Mutating a minibinder against a Rhodococcus PRC-barrel protein

The target was a PRC-barrel domain-containing protein from an unclassified Rhodococcus, possibly a single domain of the full protein. Nothing here was measured: all structures and effects on binding are predictions.

Target sequence: MLFSESIGRKVVSTTTADTVGAVGEFLVDPRSRTVAGMQIKKSKTGDALVWSGISTFGTDAVTVDSADRIVEIGTEESLSGLDGKAHRVIGKRVLSTAGVDLGTVDDVEFDPETGAITSVIVDAVSIQGSTLTGVGSYAVVLDHRDR

Starting design: MEPIRRMLNRFLEAIKQAKNVKRAERYLNLFKPRVKRDLKWRGFSEEEREEFIKIALEIYEEMLKAIEELKKSQ

Predicted complex (target, then binder):
């Protein structure tokens, strides 16, 4: 599943069957190489959803058991250090760990069951998510050799 | 402009290597947003901008042809 395909997806409460928000930007943890959570738009209860608060990341909707899973990002310890303006990954510069310019992020692929980052698409080349080493204001860093 | 043509051609190559139409359409859908970002942020001169658009249009037409052929074979 791609980040770009998922942006704007409705967040629905399974308890009320109401829309409680929409998926915004993804928050990536480069240490575990997972989606740590998401920015949530159009919510009354907050602006962030931690990955563990998701019931199902579906193709048509993201489900939660309550609107209260959507919280203020600043109060959430699991998202600490990930809430900066540098979290938009699409369009970001990509460097190797050797400092070589690999290009620009086109998209990110993740496993909707686990949140694992499975690939980063860089200048139309799919690079394994297991190479993800860092995400900062300047660049995404991959442990990747250009072959 | 040759490095840019090679980079944009990777989208076409990805379509030609795709195992199915869904995978091929992934790269088609990534192409236009990529072209728009490059036009906005690369700081092209007017001549470079015109050449870039010409290259992008040529590659896009080939991408459409490659997807159509894949649809016929699937």
């Amino acid at each position: 599943m791609l980040f770009s395909e998922s942006i704007g997806r409705k967040v629905v409460s399974t308890t009320t069957a109401d829309t409680v928000g929409a998926v915004g930007e993804f928050l990536v943890d480069p240490r575990s190489r997972t989606v740590a959570g998401m920015q949530i738009k159009k919510s009354k209860t907050g602006d962030a959803l931690v990955w563990s608060g998701i019931s199902t990341f579906g193709t048509d909707a993201v489900t939660v058991d309550s609107a209260d899973r959507i919280v203020e990002i600043g109060t959430e310890e699991s998202l600490s250090g990930l809430d900066g303006k540098a979290h938009r990954v699409i369009g970001k510069r990509v460097l190797s760990t050797a400092g070589v310019d690999l290009g620009t992020v086109d998209d990110v692929e993740f496993d909707p069951e686990t949140g694992a980052i499975t690939s980063v698409i860089v200048d139309a080349v799919s690079i394994q998510g297991s190479t993800l080493t860092g995400v900062g204001s300047y660049a995404v860093v991959l442990d990747h050799r250009d072959r | 402009m040759e490095p840019i043509r090679r980079m944009l051609n990777r989208f076409l190559e990805a379509i030609k290597q795709a195992k199915n139409v869904k995978r091929a359409e992934r790269y088609l859908n990534l192409f236009k947003p990529r072209v728009k970002r490059d036009l906005k942020w690369r700081g092209f001169s007017e001549e470079e901008r015109e050449e870039f658009i010409k290259i992008a249009l040529e590659i896009y037409e080939e991408m459409l042809k490659a997807i159509e052929e894949l649809k016929k074979s699937q």

The starting design was a 74-residue minibinder that met the target with its first two helices. From helix 1, M7 lay against target D123, and F11 against target D106 and A124. From helix 2, Y27 also touched A124, while L30 rested on target D107 and I121. Arginines on the same helix faced acidic side chains. Binder R26 lay along target L2 and formed a salt bridge with E109, R34 paired with D106 and D123, and R37 paired with D106. This design served as the first running best.

The first mutant combined R26L and R34P. The model suggested that the pair left affinity far lower than before, with no reliable placement on the target. Neither new residue could replace the charge pairing of binder R26 with target E109, or of R34 with D106 and D123. Proline also lacks the backbone NH that a helix uses for hydrogen bonding, so it may have distorted helix 2. The effects of the two mutations could not be separated, and both were discarded.

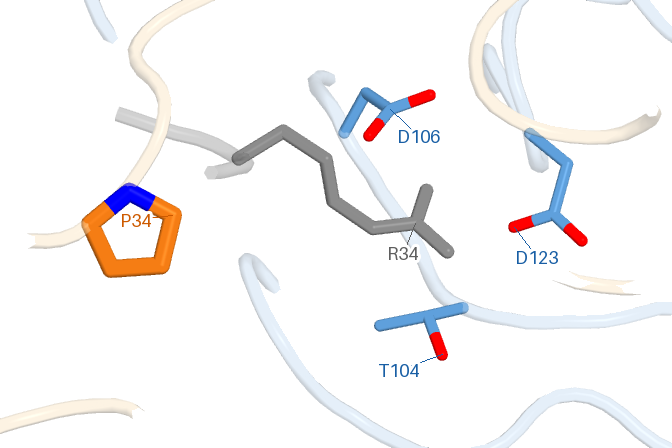
R34P, with the mutant laid onto the earlier pose near target T104, D106 and D123; in the close-ups, old side chains are gray, new ones orange and target residues blue. Each close-up shows one of several predicted models, with close polar atoms joined by dashes; the description keeps to bonds found in a majority of the models.

Next came P33A, which according to the structural model increased binding. Neither proline nor alanine at this helix 2 position kept a lasting contact with the target, so direct contacts did not explain the gain. Alanine suits a helix much better than proline, and it plausibly steadied the stretch carrying binder L30, R34 and R37. The mutant became the running best.

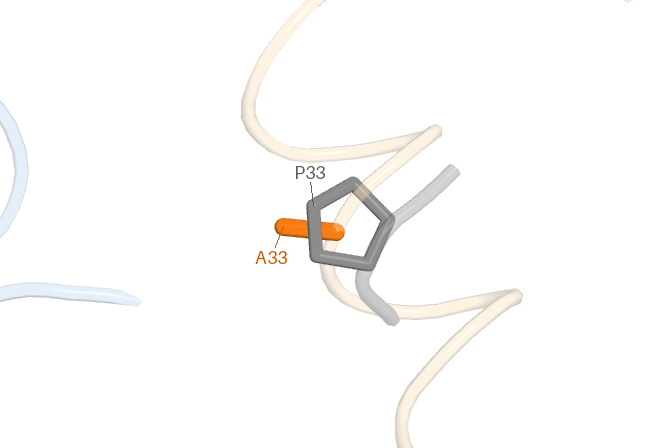
P33A, with no target residue near enough to be drawn.

With R26I and L30Y together, the mutant was predicted to bind more weakly than the running best. Binder I26 still touched target L2 but gave up the salt bridge to E109. Y30 covered D106, D107 and I121, as leucine had in the running best, and added a hydrogen bond to D107. Binder R10 also gained a hydrogen bond to the backbone of target D123, but R34 and R37 both lost their salt bridges to D106. The new hydrogen bonds apparently did not make up for the lost charge pairing, and the mutations were dropped.

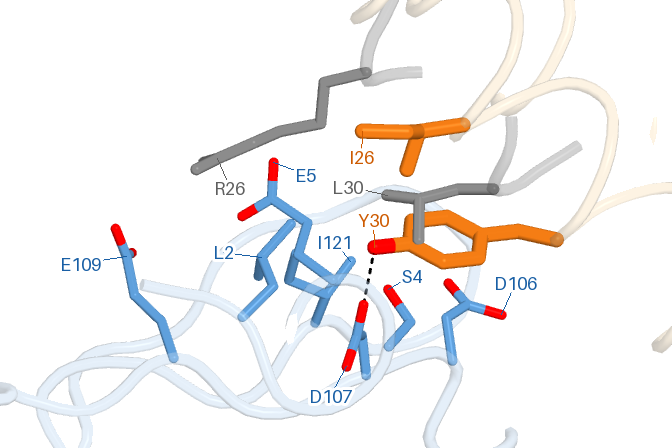
L30Y and R26I beside target L2, E5, D106, D107, E109 and I121.

The following mutant carried N29R and L30M, and the model suggested higher affinity than before. Binder N29 had made no persistent contact, whereas R29 formed a salt bridge with E5 on a target helix. M30 kept D107 and I121 and touched L2 in place of D106, a reach that suits a long, flexible, nonpolar side chain. Binder R26 switched its salt bridge from E109 to E5, and R37 settled against target G91. Either mutation or both could have supplied the gain, and both were carried into the new running best.

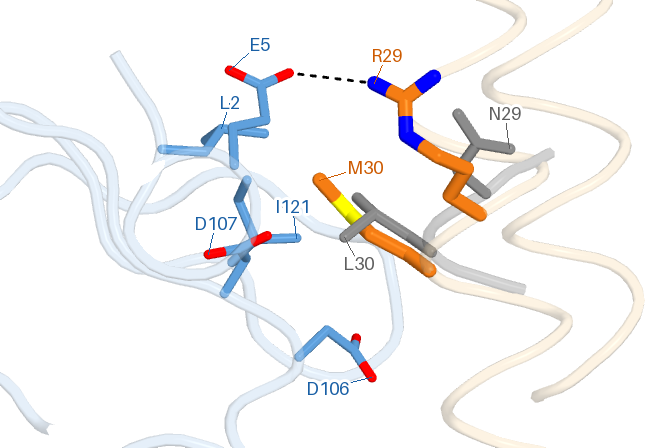
L30M and N29R with target L2, E5, D106, D107 and I121.

According to the structural model, M7N on its own sharply decreased binding, leaving no dependable bound arrangement. The methionine in helix 1 had lain against target D123. Asparagine is shorter, polar and less comfortable in a helix, so it may have removed useful packing or unsettled helix 1. Facing an aspartate evidently did not make this a place for just any polar residue. M7 stayed.

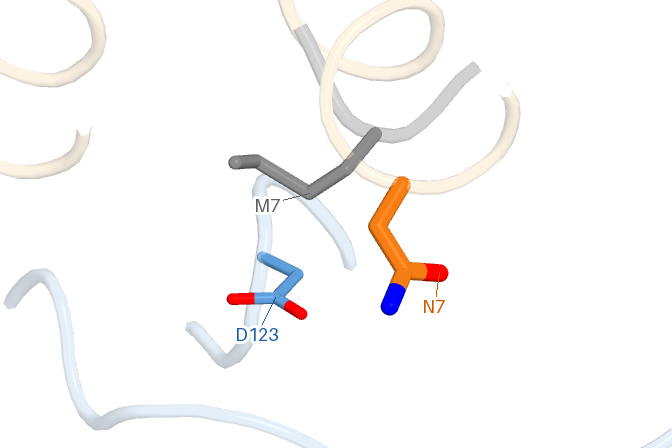
M7N next to target D123.

Set against the running best, the R26W and M30T mutant was expected to bind far more weakly, and its position on the target was uncertain. Binder R26 had touched target L2 and paired with E5, while M30 had spanned L2, D107 and I121. Tryptophan brought bulk without charge, and the short, branched threonine probably could not fill the space left by methionine. Either change might have been responsible, and neither was kept.

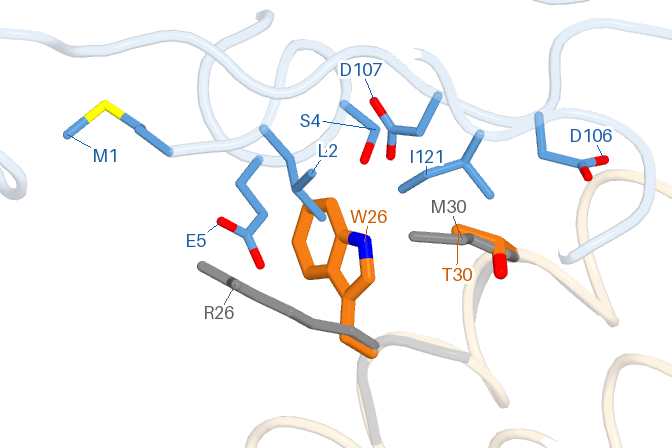
R26W and M30T, laid onto the earlier pose near target L2, E5, D107 and I121.

For R37K, the model suggested lower affinity than before. Lysine kept the contact with target G91 but lost the salt bridge to D106. Binder M30 now touched D106, and R34 came against target T104 and hydrogen bonded to its backbone, without offsetting the loss. Positive charge alone seemed insufficient here, perhaps because arginine's longer reach and broad guanidinium group were needed to meet D106. R37 was retained.

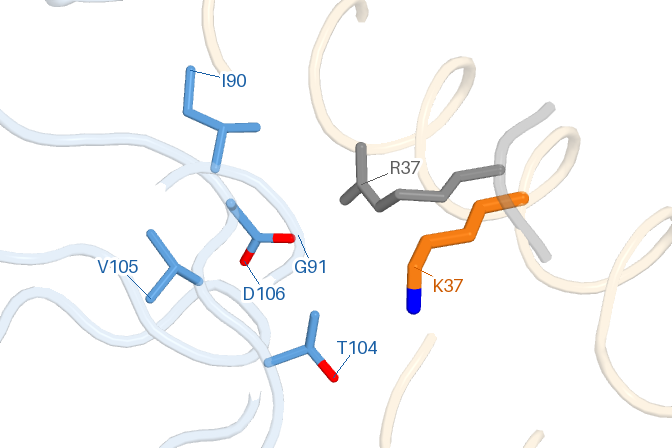
R37K among target I90, G91, T104, V105 and D106.

The same substitution at another site, R26K, decreased binding according to the structural model. Binder K26 still touched target L2 and formed a salt bridge with E5, but no longer packed against E5 as arginine had. The contacts changed little and explained the result only in part. The flat end of arginine may simply have fitted this surface better. The running best was unchanged.

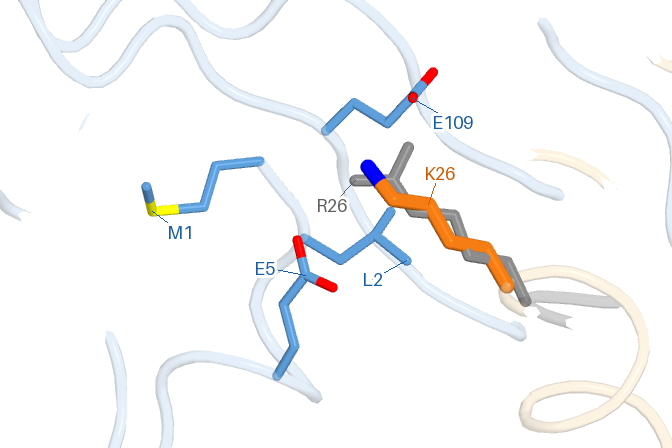
R26K with target M1, L2, E5 and E109.

The R26L and R34V mutant was predicted to bind much more weakly than the running best, and the model could not place it with confidence. The mutations removed the charges that had paired binder R26 with target E5, and R34 with D106 and D123. A similar collapse had occurred with R26L and R34P, so proline was not required for it. Loss of the arginines was the likely common cause, though their shares remained unknown. The mutant was set aside.

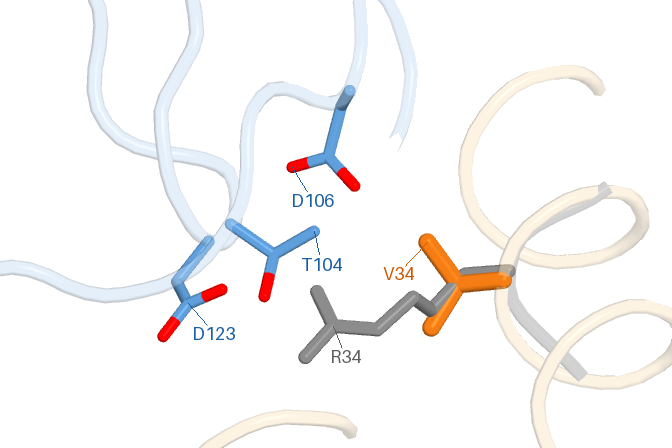
R34V, laid onto the earlier pose near target T104, D106 and D123.

The model suggested that R37T left affinity lower than before. Threonine made no lasting target contact, losing both G91 and the salt bridge to D106. As with R37K, binder M30 picked up D106, and R34 touched T104 and hydrogen bonded to its backbone. Both replacements at position 37 had now lost the D106 salt bridge, supporting the inference that it was this arginine's main contribution. R37 again stayed.

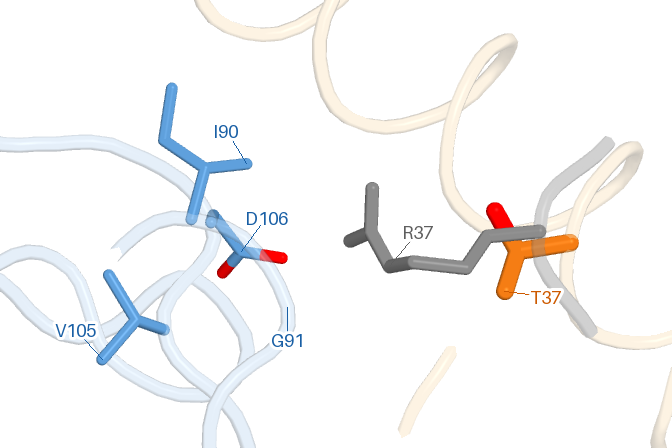
R37T near target I90, G91, V105 and D106.

According to the structural model, F11L with A14H greatly decreased binding, and no trustworthy complex emerged. Binder F11 had rested on target D106 and A124, while A14 had only grazed A124. Leucine kept the nonpolar character but lacked the ring's broad face, and histidine may have crowded the space next to A124. The mutant did not distinguish these explanations and was not kept.

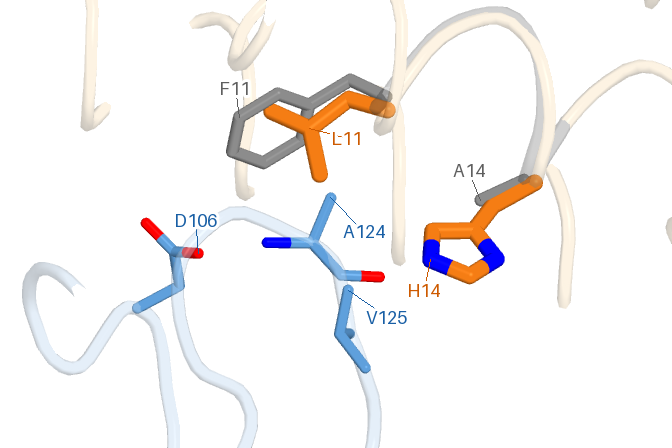
F11L and A14H, laid onto the earlier pose near target D106, A124 and V125.

R10N and R23E came next, and this mutant was predicted to bind more tightly than the running best. In helix 1, R10 had by then been forming a salt bridge with target D123, and N10 instead hydrogen bonded to that residue's backbone. A short amide is well suited to an exposed loop backbone, and binder R34 still paired with the D123 side chain. Position 23 had no sustained target contact before or after, so any effect there was probably indirect. The gain could not be assigned to either mutation, and both entered the running best.

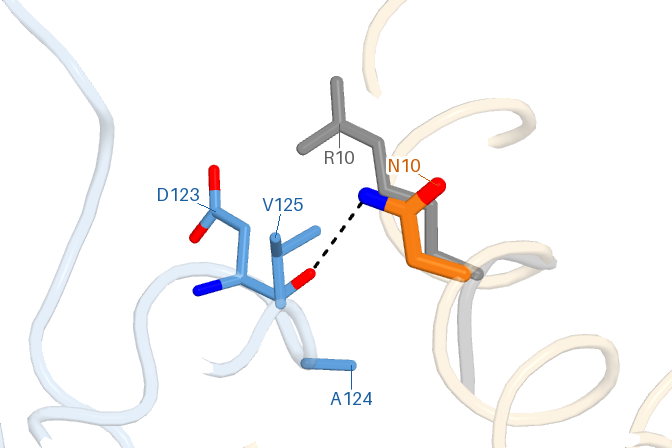
R10N beside target D123, A124 and V125.

For F11I with R26A, the model suggested far lower affinity than before and found no convincing way to dock the binder. Isoleucine replaced the ring that had covered target D106 and A124 with a smaller, branched side chain. Alanine removed both the packing on L2 and the salt bridge to E5. Separate parts of the interface had probably been weakened at once, and the mutations were discarded.

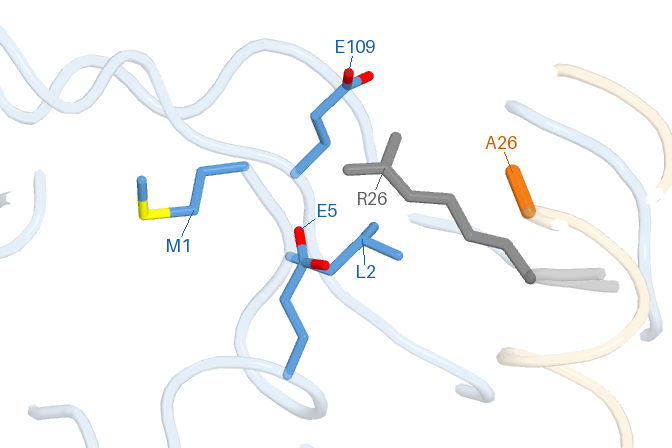
R26A with target M1, L2, E5 and E109.

According to the structural model, E23V left binding essentially unaffected. Neither glutamate nor valine at this helix 2 position held a contact with the target. The negative charge therefore appeared dispensable, which hinted that the earlier gain had come from N10 or from removing R23. The running best kept E23.

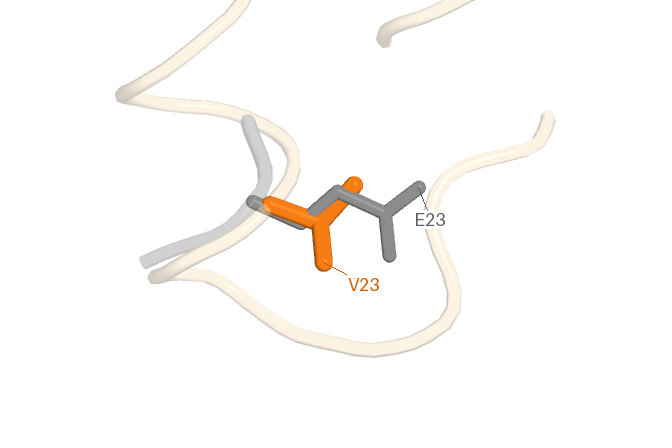
E23V, with no target residue within drawing range.

The F11G and R34K mutant was expected to bind far more weakly than the running best, with no well-defined bound position. Glycine removed all the side-chain packing against target D106 and A124, and it tends to loosen helices. Lysine preserved the charge at binder position 34 but might not have spanned D106 and D123 as arginine did. Its own effect could not be judged alongside so drastic a change, and neither mutation was kept.

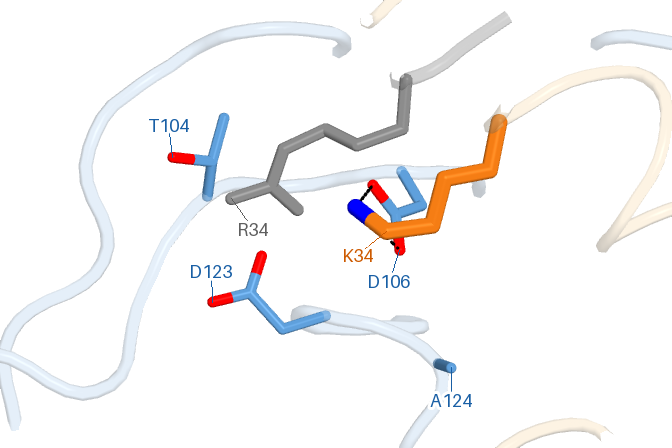
R34K near target T104, D106, D123 and A124.

With F11R and A14S, the model suggested that affinity fell far below that of the running best, again without a credible placement. Arginine might in principle have paired with target D106, but it took away the nonpolar ring that had lain on D106 and A124. Serine added polarity where binder A14 had lightly brushed A124. Extra positive charge apparently could not stand in for that packing, although the serine may have contributed to the loss. Both were dropped.

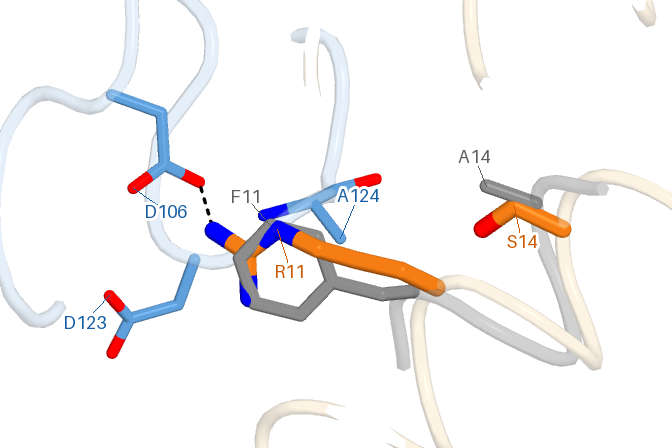
F11R and A14S, laid onto the earlier pose near target D106, D123 and A124.

The best design overall carried R10N, R23E, N29R, L30M and P33A. It was predicted to bind far better than the starting design, with a confidently modelled interface.

Final design: MEPIRRMLNNFLEAIKQAKNVKEAERYLRMFKARVKRDLKWRGFSEEEREEFIKIALEIYEEMLKAIEELKKSQ

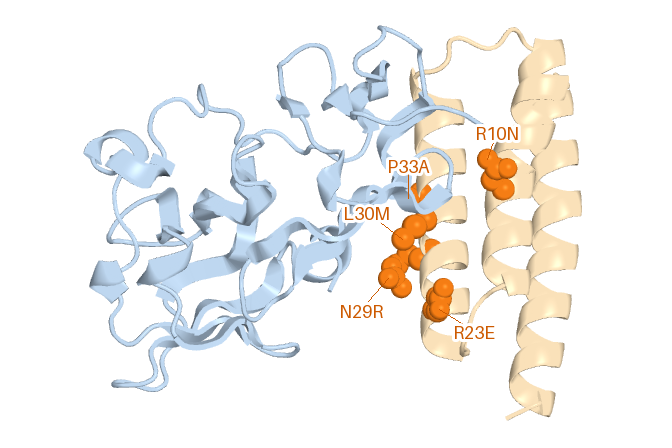
The whole final complex, with the target pale blue, the binder pale orange and the side chains that differ from the start as orange spheres.

For this target, the predictions favored arginines aimed at acidic side chains, with nonpolar packing between them. Binder R26 and R29 met target E5, R34 met D106 and D123, and R37 met D106 while resting on G91. The case for arginine was clearest at positions 26 and 37, where even lysine lowered predicted binding. The packing came from M7 on target D123, F11 on D106 and A124, Y27 on A124, and M30 across L2, D107 and I121. Every mutant that replaced F11 or R34 fared far worse, though each also carried a second mutation, and Y27 was never varied.

The predictions also favored a helix-forming alanine at position 33 and were compatible with a short amide at position 10 reaching the backbone of target D123, while position 23 accepted glutamate or valine. They argued against proline within the binding stretch of helix 2, against asparagine in place of M7, and against giving up the ring of F11 or the arginines that paired with E5, D106 and D123.